Student: Which surface of the target does this antibody Fv cover?

Tutor: The target is a VRR-NUC domain-containing protein from an uncultured Caudovirales phage. The Fv covers its last helix and the neighboring strands. Every structure and binding outcome here is computed, not measured.

Student: The target sequence is: MLESKIQTSCINHAKKNGWYCCKTIKVSVSGFPDLIMLKNGVCLFVEFKTIKGVQSELQKHQQKLLENQGFKYYLIRSLKEFKEIVLLL

The starting design is: VH: QVQLVQSGAEVRKPGASTKVSCKASGYTFTNSKIHWVRQAPGQGLEWMGIINLNIGETTYAQKLQGRVTMTRDTSTSTVYMELSSLRSEDTAVYYCARQEFSPRGLSVYFEYWGQGTLVTVSS VL: QSVLTQPSSVSGTPGQRVTISCSGSSSNIGGYGVNWYQQLPGTAPKLLIYGNNKRPSGVPDRFSGSKSGTSASLAISGLQSEDEADYYCAALDASRVGVVFGGGTKLTVL

Predicted starting complex, target first:
Amino acid sequence: MLESKIQTSCINHAKKNGWYCCKTIKVSVSGFPDLIMLKNGVCLFVEFKTIKGVQSELQKHQQKLLENQGFKYYLIRSLKEFKEIVLLL
Amino acid sequence: QVQLVQSGAEVRKPGASTKVSCKASGYTFTNSKIHWVRQAPGQGLEWMGIINLNIGETTYAQKLQGRVTMTRDTSTSTVYMELSSLRSEDTAVYYCARQEFSPRGLSVYFEYWGQGTLVTVSS
Amino acid sequence: QSVLTQPSSVSGTPGQRVTISCSGSSSNIGGYGVNWYQQLPGTAPKLLIYGNNKRPSGVPDRFSGSKSGTSASLAISGLQSEDEADYYCAALDASRVGVVFGGGTKLTVL
């Protein structure tokens, strides 16, 4: 399945569950995550990959920077995986 | 005032199923998520799974995957937990609990619990 | 085999301060808020602390929580005989996709 189809289905699911979703199209740094999700004072960062896709070194770097600032970062490879995480929040 | 009232104690044979109910009142039922937590005699708390009462979506603890089913009936404001293929180690008090959420630290916690339902599995 | 590690027991005398530790990992305590529950015999757990250090209404301020890295602590000051109970820590765990609990700590008031 294409990464963009995974991303679109996950964003639609998140919106149905009350998340404000902002896709990161124009950012000044390389490797920034694909999606920002906001709800009730919570900010989540989401990186989408296909089942076989791997994070680039730049993406791993950005993950560490975001986590060091106290934010949650999720690497998502399927709608099922995404639904499980959103259900808990 | 929020209340979760559970069905009464049960005795079951190994291999049977049990279905415990949890009736919610004092709030808008469909705007919540209900977790199930069990506690074997003299043991700690064990998380079993969660159901979103709006859309019926569930996730179960991996240990219990394939044996546990959570459902709801919105017309009666009742959540059900069914555990099949019972074993003696499934003897426990089963609790339902309503999810609360704090954005501070991404905390998911339980302020409101059912009274517990003892399920005894014996031959 | 609890995911979060707690001592099996602690004890104290009335008026003392006791602490109960809770050790986890980056997938739970390191990334999610820690909650603490008190359980008296034969009753459902009662919430004492949520979001690492917040008390719900009706919980005395002699109960306090803290978190550092992947570890958390519940402190009880001014220990009273009614505090004799089991205490559990809990948090979300991203790798297990659910809620995880500590094994529980039995507090004895001497």

With each chain numbered sequentially, what does heavy-chain isoleucine 55 to phenylalanine do?

Tutor: Predicted affinity rises, and this mutant becomes the best design so far. In CDR-H2, both side chains only graze target Asn17, so the contacts don't explain the gain.

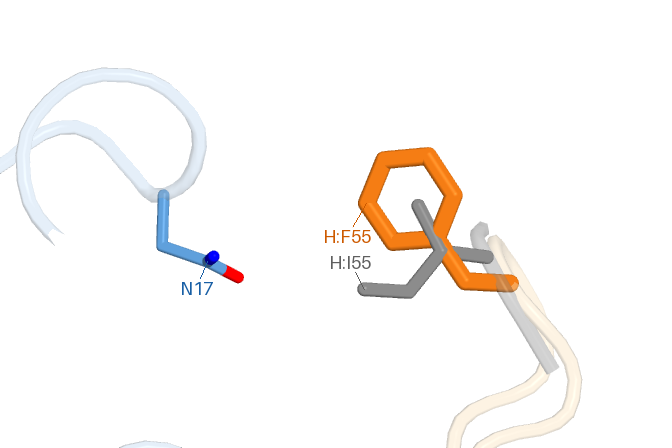
Heavy-chain isoleucine 55 to phenylalanine beside target Asn17, with the old side chain gray, the new one orange and the target blue. Throughout, dashed lines are the polar contacts of just the one model drawn; the description keeps to bonds found in a majority of the models.

Student: Building on that, what about heavy-chain glutamate 57 to tyrosine with light-chain tyrosine 32 to histidine?

Tutor: The pair is expected to reduce affinity greatly and is dropped. Heavy-chain Glu57 only brushes target His13 and Leu87, whereas light-chain Tyr32, in CDR-L1, lies against target Lys72 and hydrogen-bonds to target Tyr74. A shorter histidine may miss those partners, but the mutant has no reliable pose to check.

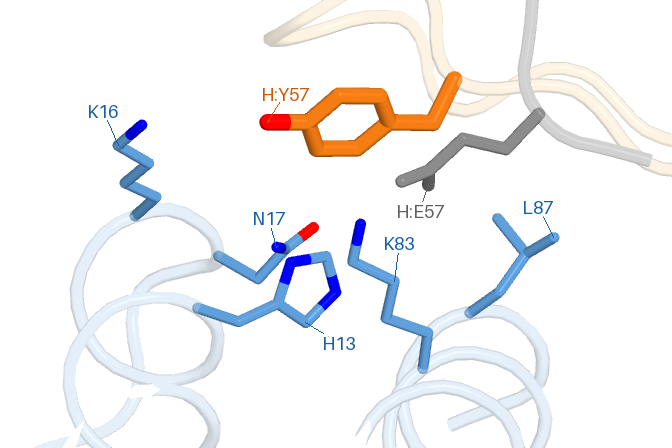
Heavy-chain glutamate 57 to tyrosine, with target His13, Lys83 and Leu87.

Student: And heavy-chain leucine 106 to threonine?

Tutor: The modelled interaction gets weaker, so leucine stays. From CDR-H3 it nestles against target Val42, Leu44 and Lys72, while threonine just skims target Lys72 and Leu89. The lost hydrophobic packing probably outweighs a new hydrogen bond from the light-chain Gly31 backbone to target Lys72.

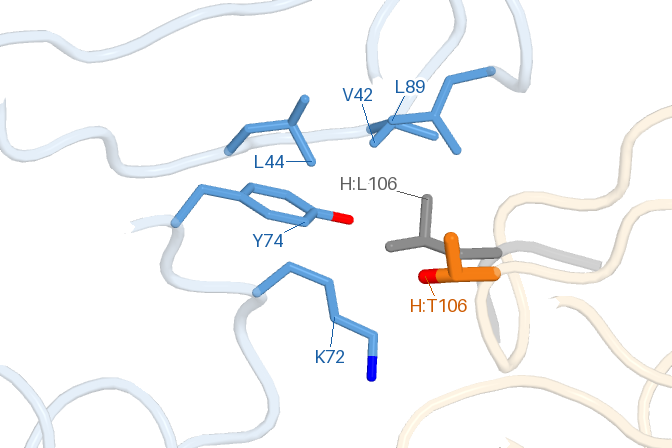
Heavy-chain leucine 106 to threonine, with target Val42, Leu44 and Lys72.

Student: What about heavy-chain phenylalanine 101 to serine with heavy-chain leucine 106 to lysine?

Tutor: Predicted affinity falls sharply, and neither is kept. Both original CDR-H3 residues cover target Val42, and the phenylalanine also meets target Leu89. The mutant cannot be placed with confidence, but a small polar group and a charge plausibly suit this greasy patch poorly.

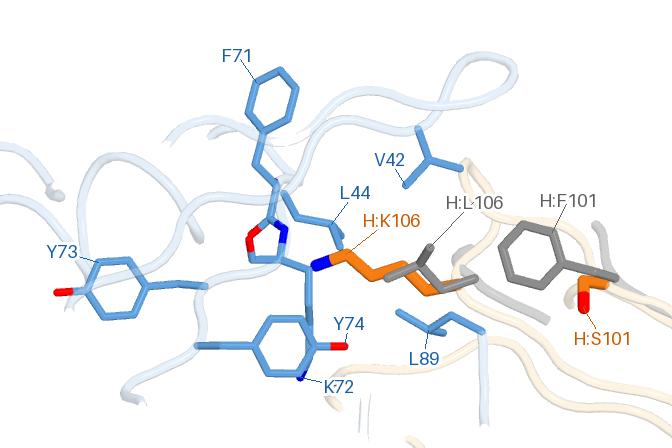
Heavy-chain phenylalanine 101 to serine and leucine 106 to lysine, overlaid on the earlier pose near target Val42, Lys72 and Leu89.

Student: How does heavy-chain asparagine 52 to phenylalanine fare with light-chain alanine 94 to methionine?

Tutor: This mutant is computed to be favorable, and both mutations carry forward. Heavy-chain position 52 rests on target Leu87 either way. In CDR-L3, alanine has no lasting contact, while the long, flexible methionine reaches target Ile85, Leu88 and Leu89. The light-chain Gly31 backbone also gains a hydrogen bond to target Lys72. The added packing is a likely contributor, though the mutations aren't separated.

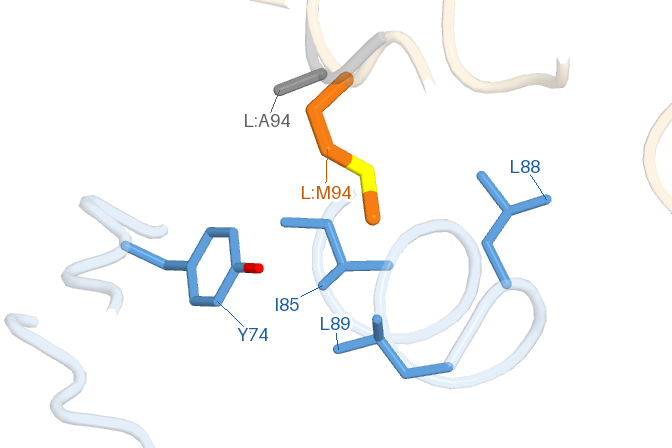
Light-chain alanine 94 to methionine, with target Ile85, Leu88 and Leu89.

Student: What of heavy-chain phenylalanine 52 to asparagine, plus heavy-chain asparagine 54 to glutamate?

Tutor: Together they are expected to enhance affinity, giving the best design so far. The restored asparagine trades packing on target Leu87 for glancing contact with target Asn17 and Leu87. Heavy-chain position 54 has no steady partner before or after. The ring seems dispensable, but the contacts leave the improvement unexplained.

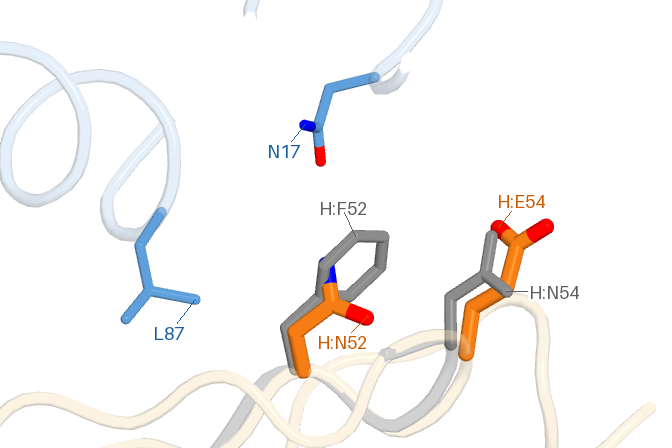
Heavy-chain phenylalanine 52 to asparagine and asparagine 54 to glutamate, with target Asn17 and Leu87.

Student: And heavy-chain phenylalanine 55 to lysine with heavy-chain glutamine 99 to leucine?

Tutor: The modelled interaction gets much weaker, so both are discarded. The ring leans on target Lys16, whereas the new lysine hydrogen-bonds to that residue's backbone, perhaps bringing like charges too close. In CDR-H3, glutamine lightly touches target Leu87, Leu88 and Leu89, and leucine grazes only Leu88. Either mutation could be responsible.

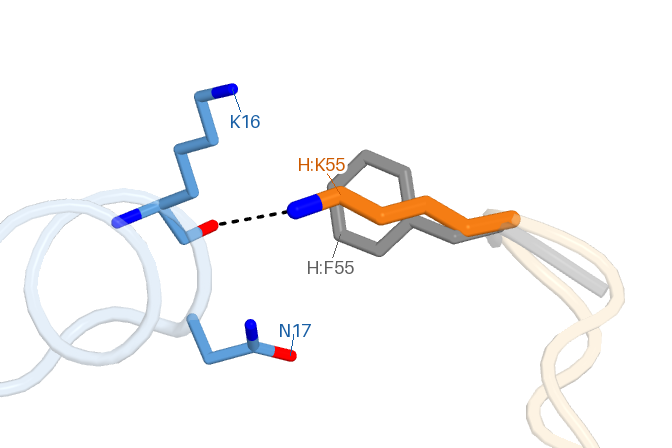
Heavy-chain phenylalanine 55 to lysine, with target Lys16 and Asn17.

Student: What happens with heavy-chain leucine 106 to glycine and light-chain valine 97 to leucine?

Tutor: Predicted affinity falls steeply, and the pair is set aside. Glycine gives up the packing on target Val42 and Lys72, and light-chain Met94 loses target Leu89. Light-chain Leu97 keeps target Glu84 and adds target Leu88, apparently too little to compensate.

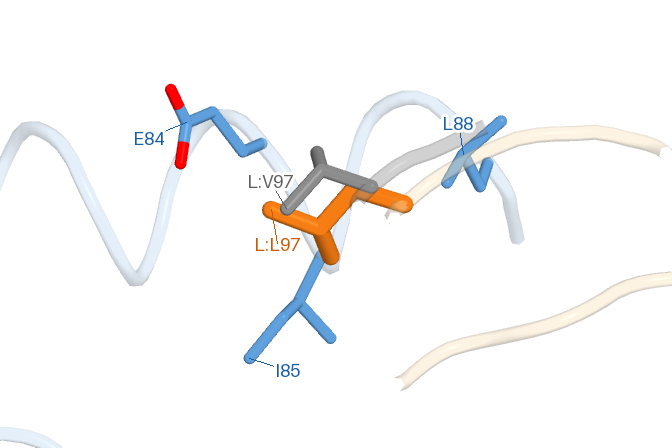
Light-chain valine 97 to leucine, with target Glu84, Ile85 and Leu88.

Student: How about heavy-chain phenylalanine 101 to glycine with light-chain glycine 31 to proline?

Tutor: That is computed to be strongly unfavorable, and neither carries forward. No dependable pose emerges. Glycine removes the ring covering target Val42 and Leu89, and proline may distort the CDR-L1 backbone that hydrogen-bonds to target Lys72.

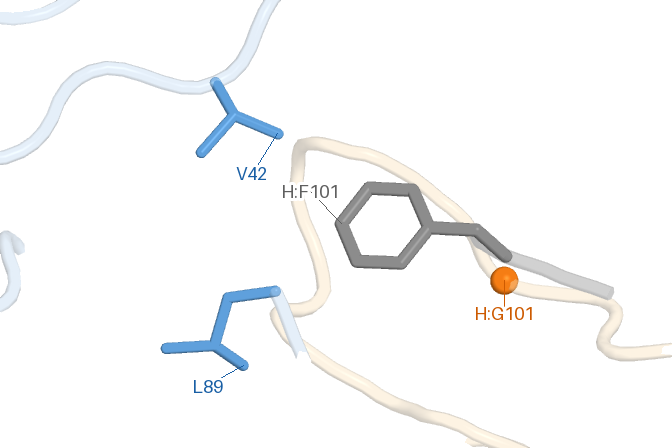
Heavy-chain phenylalanine 101 to glycine, with target Val42 and Leu89.

Student: And heavy-chain phenylalanine 101 to leucine with light-chain valine 97 to proline?

Tutor: The modelled interaction gets stronger, making this the best design so far. Leucine still covers target Val42 and Leu89, suggesting that hydrophobic bulk suffices without a ring. Proline, in CDR-L3, holds target Glu84 and adds target Leu88. Heavy-chain Phe55 also gains packing against target Asn17, and heavy-chain Leu106 against target Leu89. Neither mutation can take sole credit.

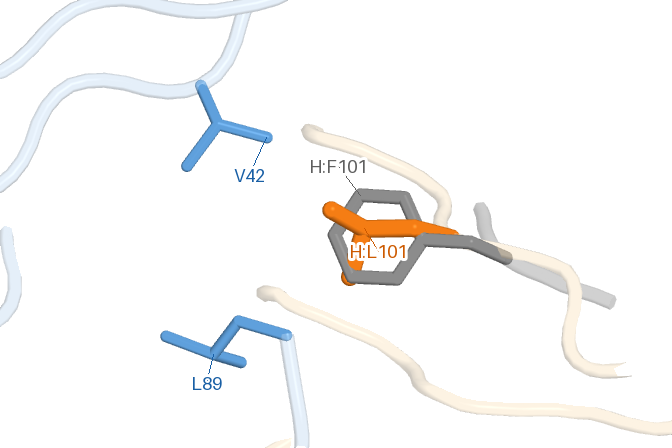
Heavy-chain phenylalanine 101 to leucine, with target Val42 and Leu89.

Student: What follows from light-chain glycine 31 to alanine with light-chain leucine 92 to phenylalanine?

Tutor: Predicted affinity falls a long way, so both originals stay. The glycine scarcely reaches target Lys72, while the CDR-L3 leucine sits against target Leu88. Larger side chains might crowd the interface, but without a trustworthy pose that remains a guess.

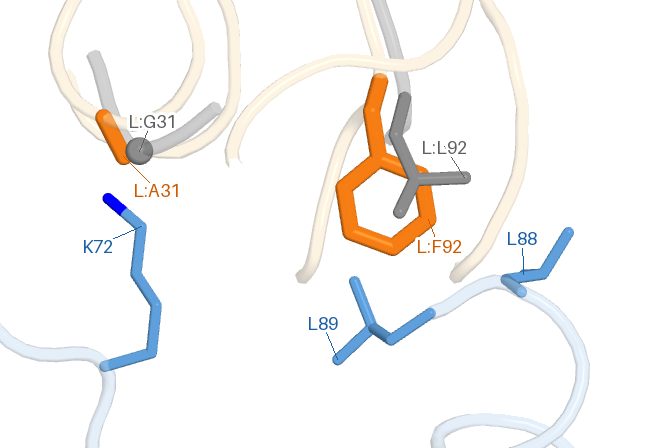
Light-chain glycine 31 to alanine and leucine 92 to phenylalanine, with target Lys72, Leu88 and Leu89.

Student: What about heavy-chain phenylalanine 55 to glutamate with heavy-chain valine 108 to tryptophan?

Tutor: They are expected to reduce affinity substantially and are not kept. Glutamate forms a salt bridge with target Lys16 but loses the packing on target Asn17. In CDR-H3, valine brushes target Leu88 and Leu89, and tryptophan only Leu88. Heavy-chain Lys33 loses its hydrogen bond to the target Leu89 backbone, heavy-chain Leu101 its packing on that residue, and heavy-chain Pro103 its packing on target Gly41. The bulky tryptophan may be displacing its neighbors.

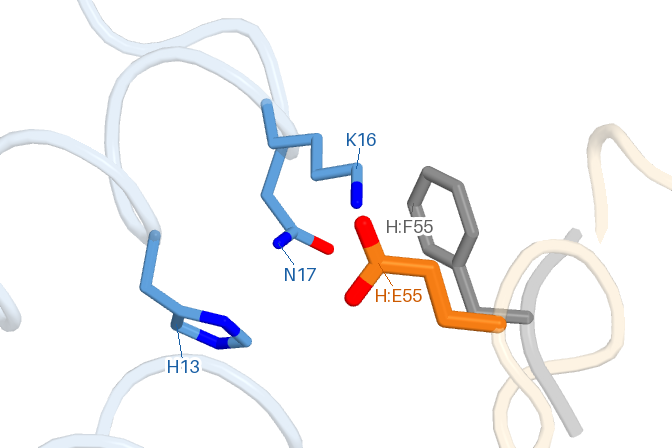
Heavy-chain phenylalanine 55 to glutamate, with target His13, Lys16 and Asn17.

Student: And heavy-chain lysine 33 to tryptophan with light-chain methionine 94 to phenylalanine?

Tutor: This mutant is computed to be highly unfavorable and is dropped. The CDR-H1 lysine hydrogen-bonds to the backbone of target Val86, Leu87 and Leu89, where a helix end offers oxygens suited to an ammonium group. Tryptophan probably cannot reproduce that, and phenylalanine may fit around target Ile85, Leu88 and Leu89 less readily than methionine. The new arrangement is uncertain.

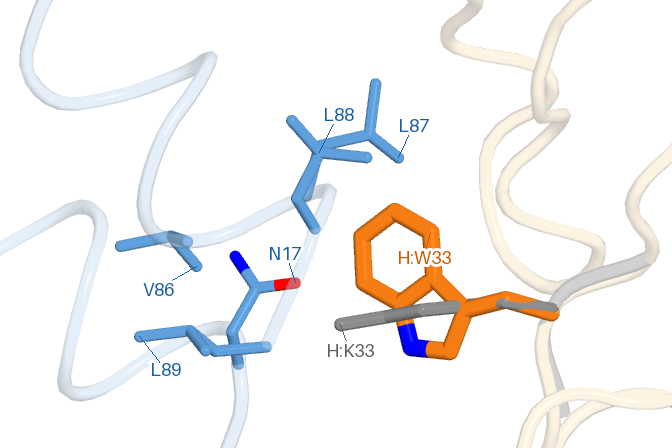
Heavy-chain lysine 33 to tryptophan, overlaid on the earlier pose near target Val86, Leu87 and Leu89.

Student: How does heavy-chain isoleucine 50 to phenylalanine do with light-chain tyrosine 32 to arginine?

Tutor: The modelled interaction gets far weaker, so neither is adopted. Isoleucine, in CDR-H2, fits against target Leu87 and Leu88, where a ring may be too large. Arginine replaces the hydrogen-bond partner of target Tyr74 and could repel target Lys72. No convincing pose is available to confirm either idea.

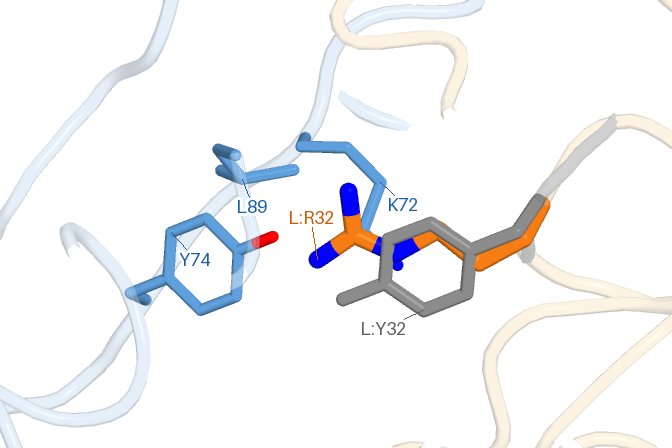
Light-chain tyrosine 32 to arginine, overlaid on the earlier pose near target Lys72 and Tyr74.

Student: What about heavy-chain lysine 33 to valine with heavy-chain proline 103 to glutamine?

Tutor: Predicted affinity falls heavily, and the best design so far stands. Valine loses the lysine's hydrogen bonds and merely grazes target Leu87. In CDR-H3, glutamine keeps proline's contact with target Val42 but not Gly41, and heavy-chain Phe55 slips off target Asn17. The missing hydrogen bonds are a plausible cause.

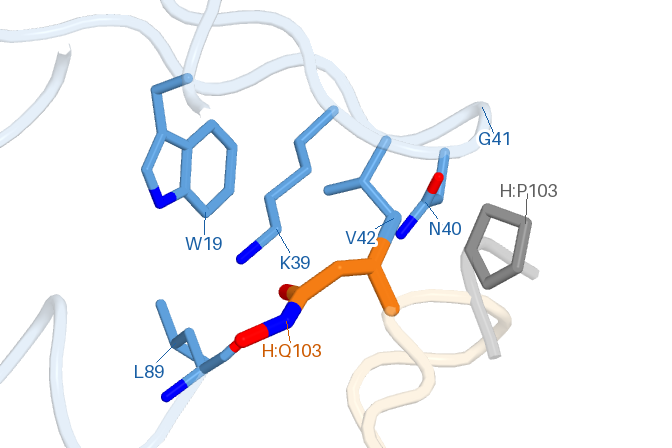
Heavy-chain proline 103 to glutamine, with target Asn40, Gly41 and Val42.

Student: Which design is best overall?

Tutor: It is this one: VH: QVQLVQSGAEVRKPGASTKVSCKASGYTFTNSKIHWVRQAPGQGLEWMGIINLEFGETTYAQKLQGRVTMTRDTSTSTVYMELSSLRSEDTAVYYCARQELSPRGLSVYFEYWGQGTLVTVSS VL: QSVLTQPSSVSGTPGQRVTISCSGSSSNIGGYGVNWYQQLPGTAPKLLIYGNNKRPSGVPDRFSGSKSGTSASLAISGLQSEDEADYYCAALDMSRPGVVFGGGTKLTVL

It carries heavy-chain Glu54, Phe55 and Leu101 with light-chain Met94 and Pro97. Its predicted affinity is far above the starting design's, and its interface is modelled with confidence.

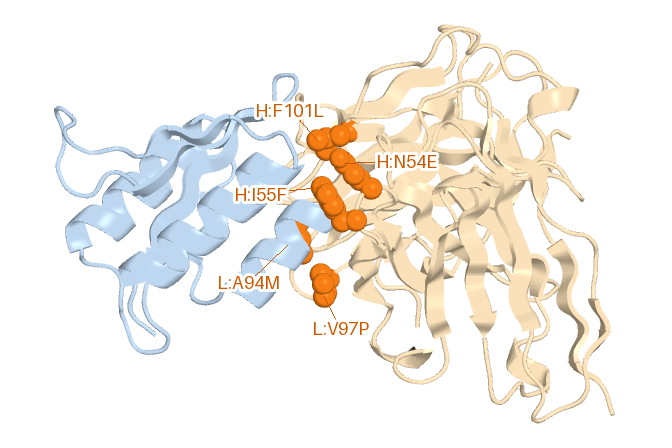
The final complex, with the target pale blue, the binder pale orange and side chains that differ from the start as orange spheres.

Student: What does this target want from a binder?

Tutor: The predictions favor medium-sized hydrophobic side chains: heavy-chain Ile50 and light-chain Leu92, Met94 and Pro97 around target Leu88, and heavy-chain Leu101, Pro103 and Leu106 over target Val42. Alongside these, they favor heavy-chain Lys33 donating hydrogen bonds to the helix end, light-chain Tyr32 engaging target Lys72 and Tyr74, and heavy-chain Phe55 beside target Lys16 and Asn17.

Most mutations come in pairs, so individual preferences are tentative. Still, the predictions argue against small or polar residues at heavy-chain 101 and 106, either charge at heavy-chain 55, replacing heavy-chain Lys33 or light-chain Tyr32, and crowding the target's terminal leucines with new aromatic rings.